Researcher: The binder covers a surface of strands, loops and a short helix on a CENP-V/GFA domain-containing protein from Gammaproteobacteria. The target sequence, possibly one domain of that protein, is: MATYTASCMCESVSVEVEGDPVGMGICHCKVCRAWSASPVNGFALWPRDKMTIAKGEDQIESYTSSEDNQRAWCKQCGGHLYHIAGPLGMVDVYPSLIEDLEFKPGLHVNYENTIMPMKDGLPKFKDFPSDFGGSGETLPE

The starting 72-residue minibinder is: SKELLKELKAKMRAVKYEIREIKEAMKEVKKENPGGDDEELEEILEELREMLVKAIFEYAYLKHQYEKAKNQ

This is the structural model for those sequences.
């Protein structure tokens, strides 16, 4: 089993995830854009119990929004590290922080909110796949 | 081709059935462990969640391939 490491910009905090992500994607929603300060948010999901804090646990701050969604960052540099998606039992350890993980998204979610359309051939869900609680509708890219 | 569409549709049905089976299994594990205190049952539930997410991503891939093939 591969082990991946993600670190904040100042390297005071490091987290590890065991195994390959169960899925990767791109989120276009306003919450993700506001959080990342980026036109899109690339995500990679692991079971919550596969993530451990390798370094700097006392330097982590977090914010919990509705539905048990917790987003965490390093309090020294502000670097964002992970998002616990509580309803799914999953954690998103941001793949942009993981040098040896190839980012291979399989889908886009919340594409109705996109500010950066992408013609990459991947499915563009208006919100989410139906089995994740969304409509299951896809939009043109 | 008609053969590709049939194959994709069959795979989609198989994955959707798997998703339903996983969801039913999760429901049964939760009934057996209502307080969440049984560590073995919690490990099983976590494995089922992982299987569920993988299956949902596979279904999205197959559905997209089906729509692409249907429109050619």
């Amino acid at each position: 089993m591969a082990t991946y490491t993600a670190s904040c910009m100042c390297e005071s905090v490091s987290v590890e995830v065991e195994g390959d992500p169960v899925g990767m994607g791109i989120c276009h929603c306003k919450v993700c854009r506001a959080w990342s300060a980026s036109p899109v948010n690339g995500f990679a999901l692991w079971p919550r119990d596969k993530m451990t804090i390798a370094k700097g646990e006392d330097q982590i701050e977090s914010y919990t929004s509705s539905e048990d969604n917790q987003r965490a960052w390093c309090k020294q540099c502000g670097g964002h590290l992970y998002h616990i998606a509580g309803p799914l039992g999953m954690v998103d350890v941001y793949p942009s922080l993981i040098e040896d993980l190839e980012f291979k998204p399989g889908l886009h979610v919340n594409y109705e909110n996109t500010i950066m359309p992408m013609k990459d051939g991947l499915p563009k869900f208006k919100d989410f796949p139906s089995d994740f609680g969304g409509s299951g509708e896809t939009l043109p890219e | 081709s008609k053969e590709l569409l049939k194959e994709l549709k069959a795979k989609m049905r198989a994955v959707k059935y798997e998703i339903r089976e996983i969801k039913e299994a999760m429901k049964e594990v939760k009934k057996e462990n209502p307080g969440g205190d049984d560590e073995e049952l919690e490990e099983i539930l976590e494995e089922l969640r992982e299987m569920l997410v993988k299956a949902i991503f596979e279904y999205a891939y197959l559905k997209h391939q089906y729509e692409k093939a249907k429109n050619q």

Modeller: Every structure and binding effect here is predicted, and none is measured. The binder's second helix lays V53, I56 and F57 across a largely nonpolar target patch that includes V22, M90, L107 and F132. From its first helix, K16 and K23 form salt bridges with the target's D131.

Researcher: Tell me whether K16R affects how the binder holds the target.

Modeller: It seems to: predicted binding improves, and this becomes the parent, the design that the next trial builds on. Arginine keeps lysine's salt bridge with the target's D131. Its broad, flat charged group may pair better with the carboxylate.

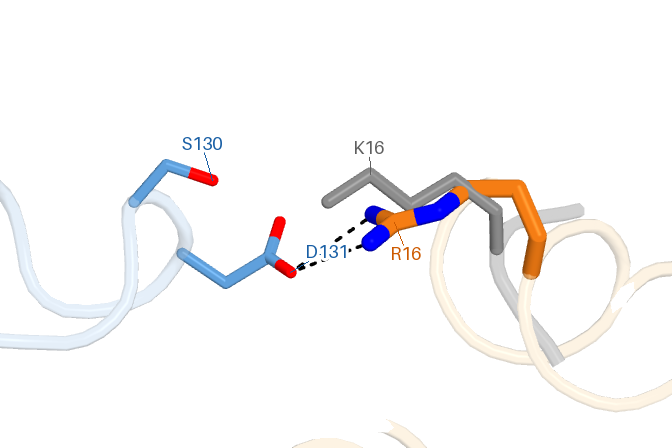
K16R near the target's S130 and D131, with the old side chain gray, the new one orange and target residues blue. In every panel, a dashed line is a polar contact in that particular model; the discussion ignores those that don't recur across predictions.

Researcher: Up, down or flat: binding after F57Y+A60P+H64Q?

Modeller: Sharply down, in the prediction, with no reliable bound arrangement. In the parent, F57 sits in the nonpolar patch, A60 touches the target's F125, and H64 hydrogen-bonds to the backbone of its G121. A buried hydroxyl, a proline in the second helix or a lost hydrogen bond could each be responsible.

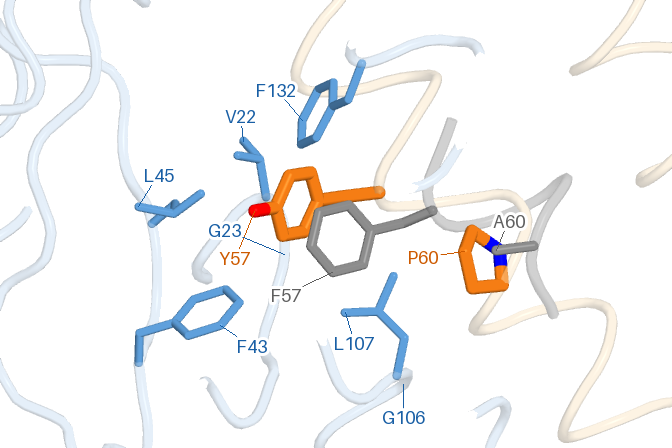
F57Y and A60P, with target residues including V22, F43, L45, L107 and F132.

Researcher: Does E50N+V53N+H64Y strengthen the binder's hold?

Modeller: No, predicted binding gets much weaker, and the binder's placement is uncertain. The parent's E50 rests against the target's V22 and P47, and V53 against V22, M90 and F132. Polar asparagine probably suits that greasy setting poorly, but H64 changes too, so the cause stays open.

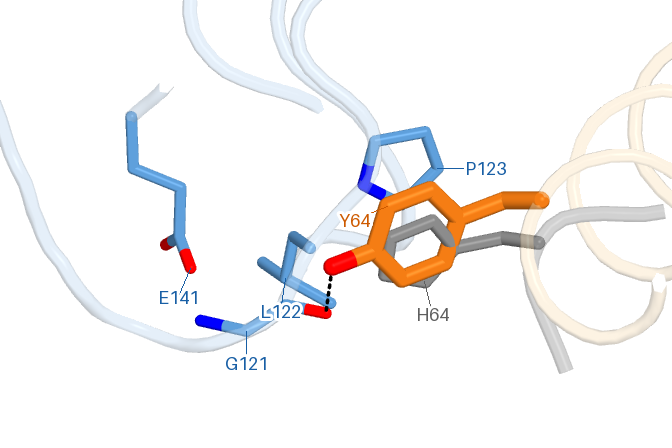
H64Y near the target's G121, L122, P123 and E141.

Researcher: Does the E46H+E50D+V53F variant lose affinity?

Modeller: Yes, it is predicted to lose a great deal, and no dependable complex emerges. Replacing E46 removes a negative charge near the target's D49, which might be expected to help. However, aspartate shortens the side chain at 50, and phenylalanine may overfill the space valine occupies.

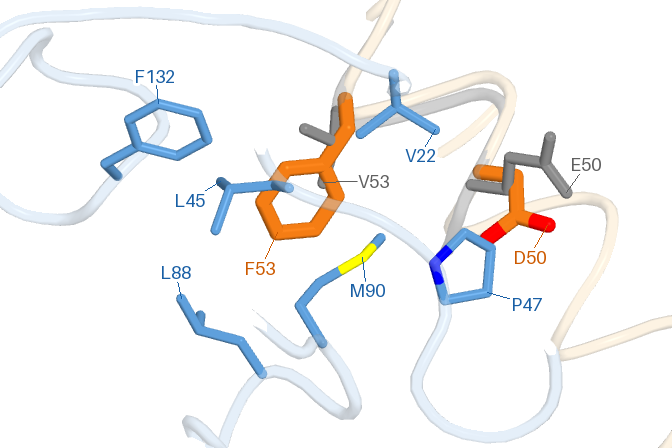
V53F and E50D with the target's V22, L45, P47, L88, M90 and F132.

Researcher: Is it true that I19Y+K68A would leave binding unaffected?

Modeller: No, predicted binding drops steeply. Tyrosine keeps I19's contact with the target's D131 and adds a hydrogen bond, while alanine gives up K68's glancing touch on the target's G121. Elsewhere, R16 loses its salt bridge, F57 loses the target's F132, and E46 is no longer close to its D49. The new hydrogen bond may come at the price of a shifted interface.

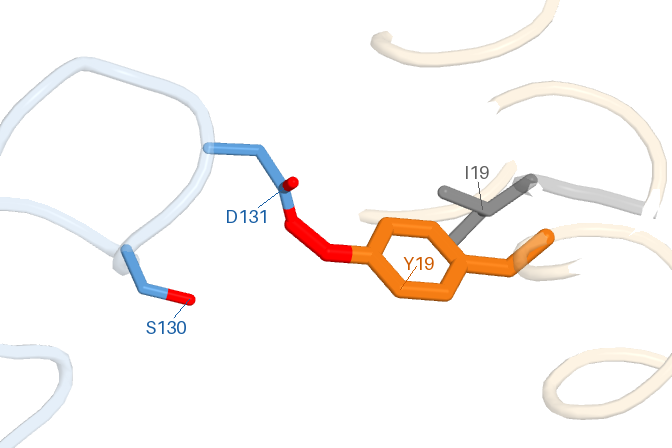
I19Y beside the target's S130 and D131.

Researcher: Tell me whether E50Q+I56L+H64Y affects binding.

Modeller: It seems to: modelled binding weakens greatly, leaving no trustworthy pose. The parent's I56 fits against the target's P129, D131 and F132, and leucine branches differently. H64Y also recurs, and its larger ring may crowd the target's G121 loop, though it never appears alone in these comparisons.

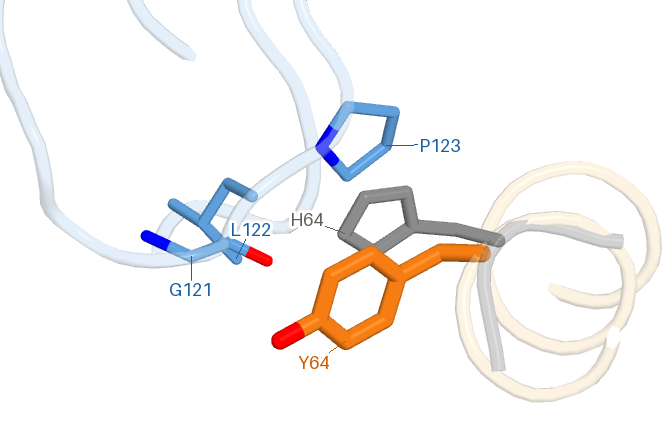
H64Y, laid onto the parent's pose, with the target's G121, L122 and P123.

Researcher: Is binding up, down or flat after K23A?

Modeller: Far down, as computed, and the binder has no well-defined position. Alanine cannot make K23's salt bridge with the target's D131. As this is a lone substitution, it suggests that the bridge is an anchor that R16 cannot make up for.

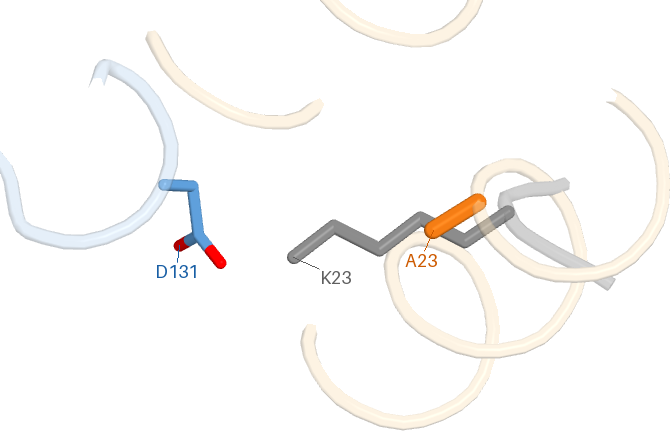
K23A opposite the target's D131.

Researcher: Does K54R+A60S strengthen binding?

Modeller: No, predicted binding stays roughly where it is, and the parent is kept. Arginine leans on the target's V22 as lysine does, and serine retains alanine's contact with its F125. Both resemble what they replace, which probably explains the tolerance.

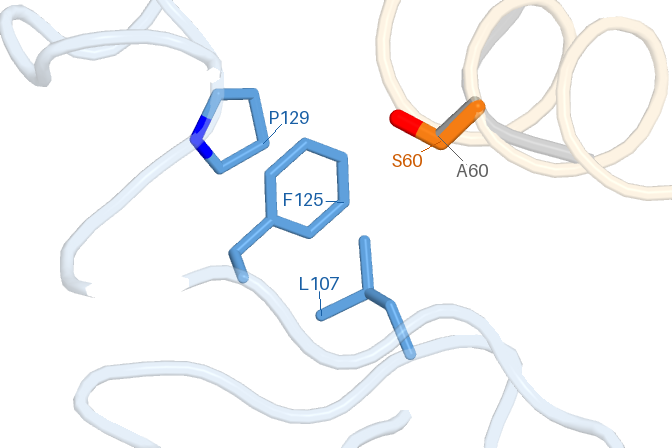
A60S near the target's L107, F125 and P129.

Researcher: Does the R16N variant lose affinity?

Modeller: Yes, predicted affinity falls. The salt bridge with the target's D131 goes, and short, neutral asparagine makes no lasting contact. Together with K16R, that suggests this position needs both reach and positive charge.

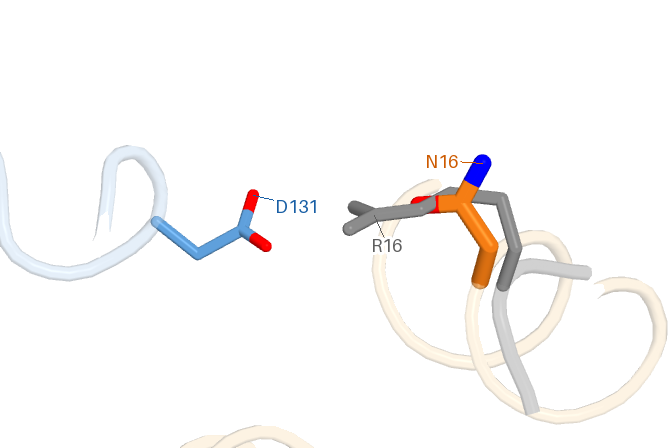
R16N and the target's D131.

Researcher: Would F57L leave binding unaffected?

Modeller: No, binding is expected to drop. Leucine keeps the target's L107 and F132 and picks up V22, but loses G23, M24 and L45. The binder's I56 also slips off the target's P129. Being nonpolar seems insufficient here, and the ring probably fills the site better.

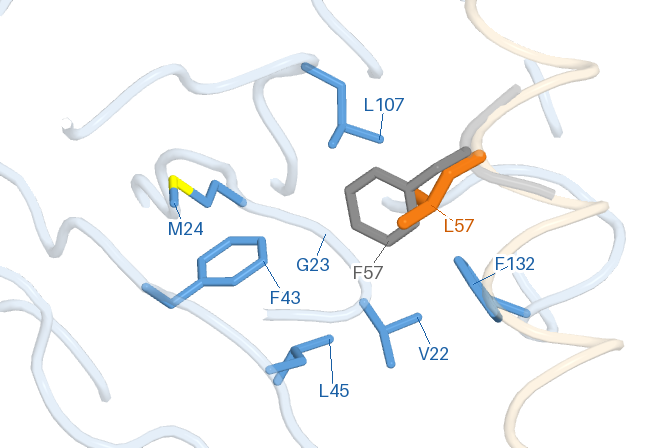
F57L among the target's V22, G23, M24, F43, L45, L107 and F132.

Researcher: Tell me whether K63R+K70L affects binding.

Modeller: It seems to: computed binding improves, and the pair joins K16R in the new parent. Neither lysine touches the target consistently, but R63 hydrogen-bonds to the backbone of the target's G136, while L70 stays out of contact. That bond is a plausible explanation, although the pair isn't separated.

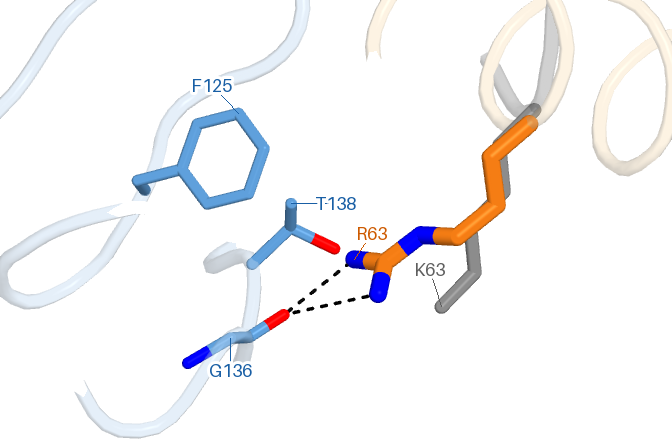
K63R with the target's F125, G136 and T138.

Researcher: Up, down or flat after R16L+H64Y?

Modeller: Down by a lot, the prediction says, with no convincing bound pose. Leucine cannot form R16's salt bridge with the target's D131. Tyrosine replaces a histidine that bonds to the target's G121 backbone and nestles against L122 and P123. Either change could contribute.

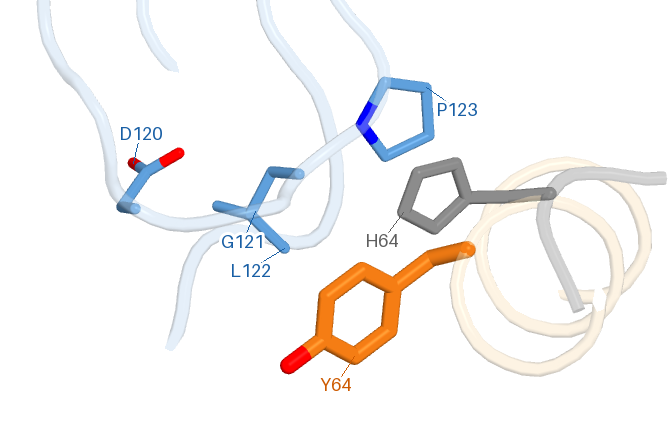
H64Y alongside the target's D120, G121, L122 and P123.

Researcher: Does K6R+L52F+E67K strengthen the hold?

Modeller: Yes, predicted binding strengthens, and all three enter the parent. F52 reaches the target's D131, where leucine has no stable contact. K67 hydrogen-bonds to the target's T138, which glutamate only brushes, and position 6 remains out of contact. The gains apparently outweigh I19 losing D131 and F57 losing the target's L45, but no single substitution can take the credit.

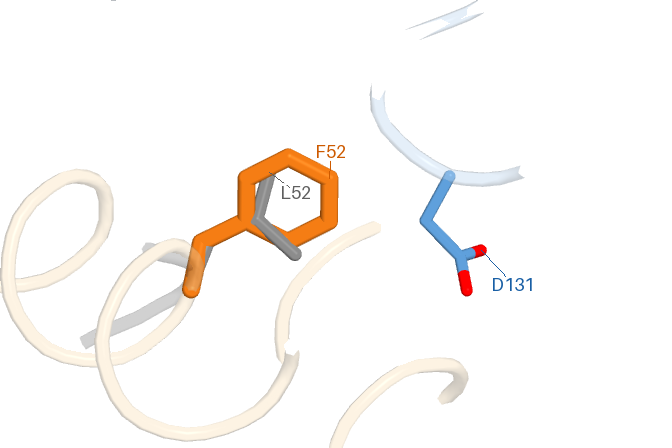
L52F next to the target's D131.

Researcher: Does the Q65E variant lose affinity?

Modeller: No, predicted affinity is about the same, and the parent stays. Neither glutamine nor glutamate engages the target from this spot on the second helix, so the added charge probably has little to act on.

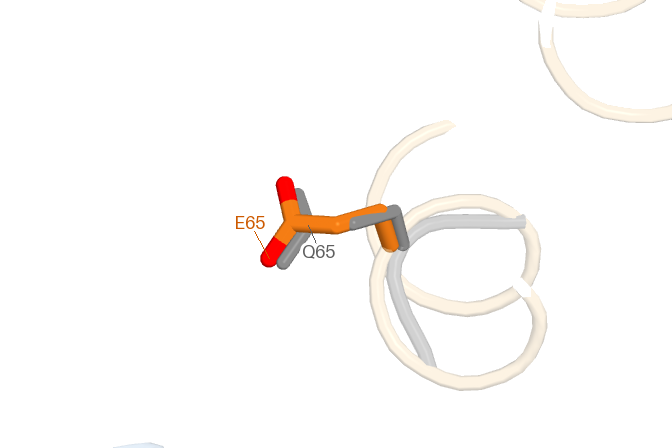
Q65E, with no target residue close enough to be drawn.

Researcher: Is it true that V53P would leave binding unaffected?

Modeller: No, modelled binding drops. Proline touches the target's V22, M90 and F132 just as valine does, but neighboring F52 loses the target's D131. Proline lacks the backbone NH that a helix relies on, so local distortion is a likely reason.

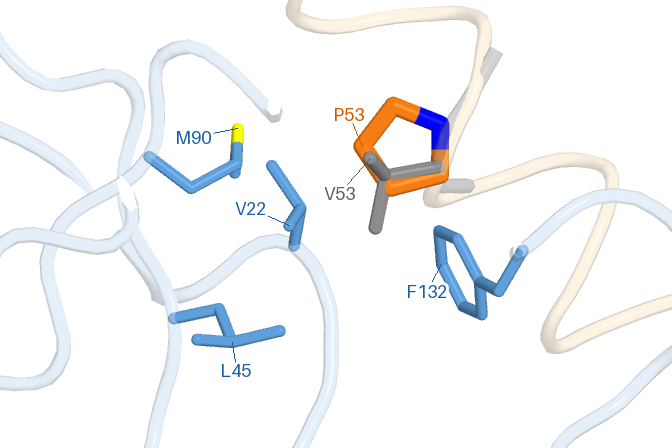
V53P with the target's V22, L45, M90 and F132.

Researcher: Tell me whether E50K affects binding.

Modeller: It doesn't appear to in the prediction, so it isn't adopted. Lysine keeps glutamate's contact with the target's P47 and loses V22, while F57 regains the target's L45. Tolerating a charge reversal suggests that position 50 contributes mainly through its carbon chain.

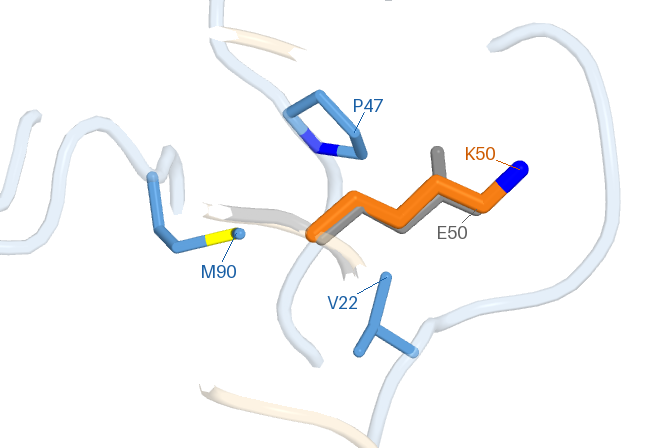
E50K near the target's V22, P47 and M90.

Researcher: Which design comes out best overall?

Modeller: The one carrying K6R+K16R+L52F+K63R+E67K+K70L. Its predicted binding is far better than the starting design's, and its interface is modelled with confidence. The sequence is: SKELLRELKAKMRAVRYEIREIKEAMKEVKKENPGGDDEELEEILEELREMFVKAIFEYAYLRHQYKKALNQ

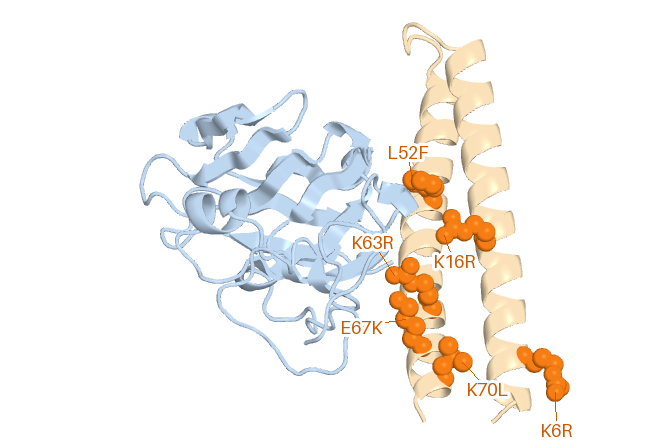
The whole final complex, with the target pale blue, the binder pale orange and side chains that differ from the start as orange spheres.

Researcher: So what does this target want from a binder?

Modeller: The predictions favor long, positive side chains facing the target's D131: arginine at binder position 16 and lysine at 23. They favor a nonpolar center on the second helix, with V53, I56 and an aromatic F57 covering the patch around the target's F132, and a small residue at 60 against its F125. H64 holds the target's G121 loop, and every variant replacing it fares far worse, though always with other substitutions.

At the edges, the favored design adds F52 against the target's D131, and R63 and K67 as hydrogen-bond donors to its G136 and T138, each gained as part of a group. Positions 50, 54 and 65 tolerate some change. The predictions argue against removing either salt bridge, shrinking F57 to leucine or putting proline in the binding helix, and they suggest caution with bulkier side chains at 19, 53 and 64.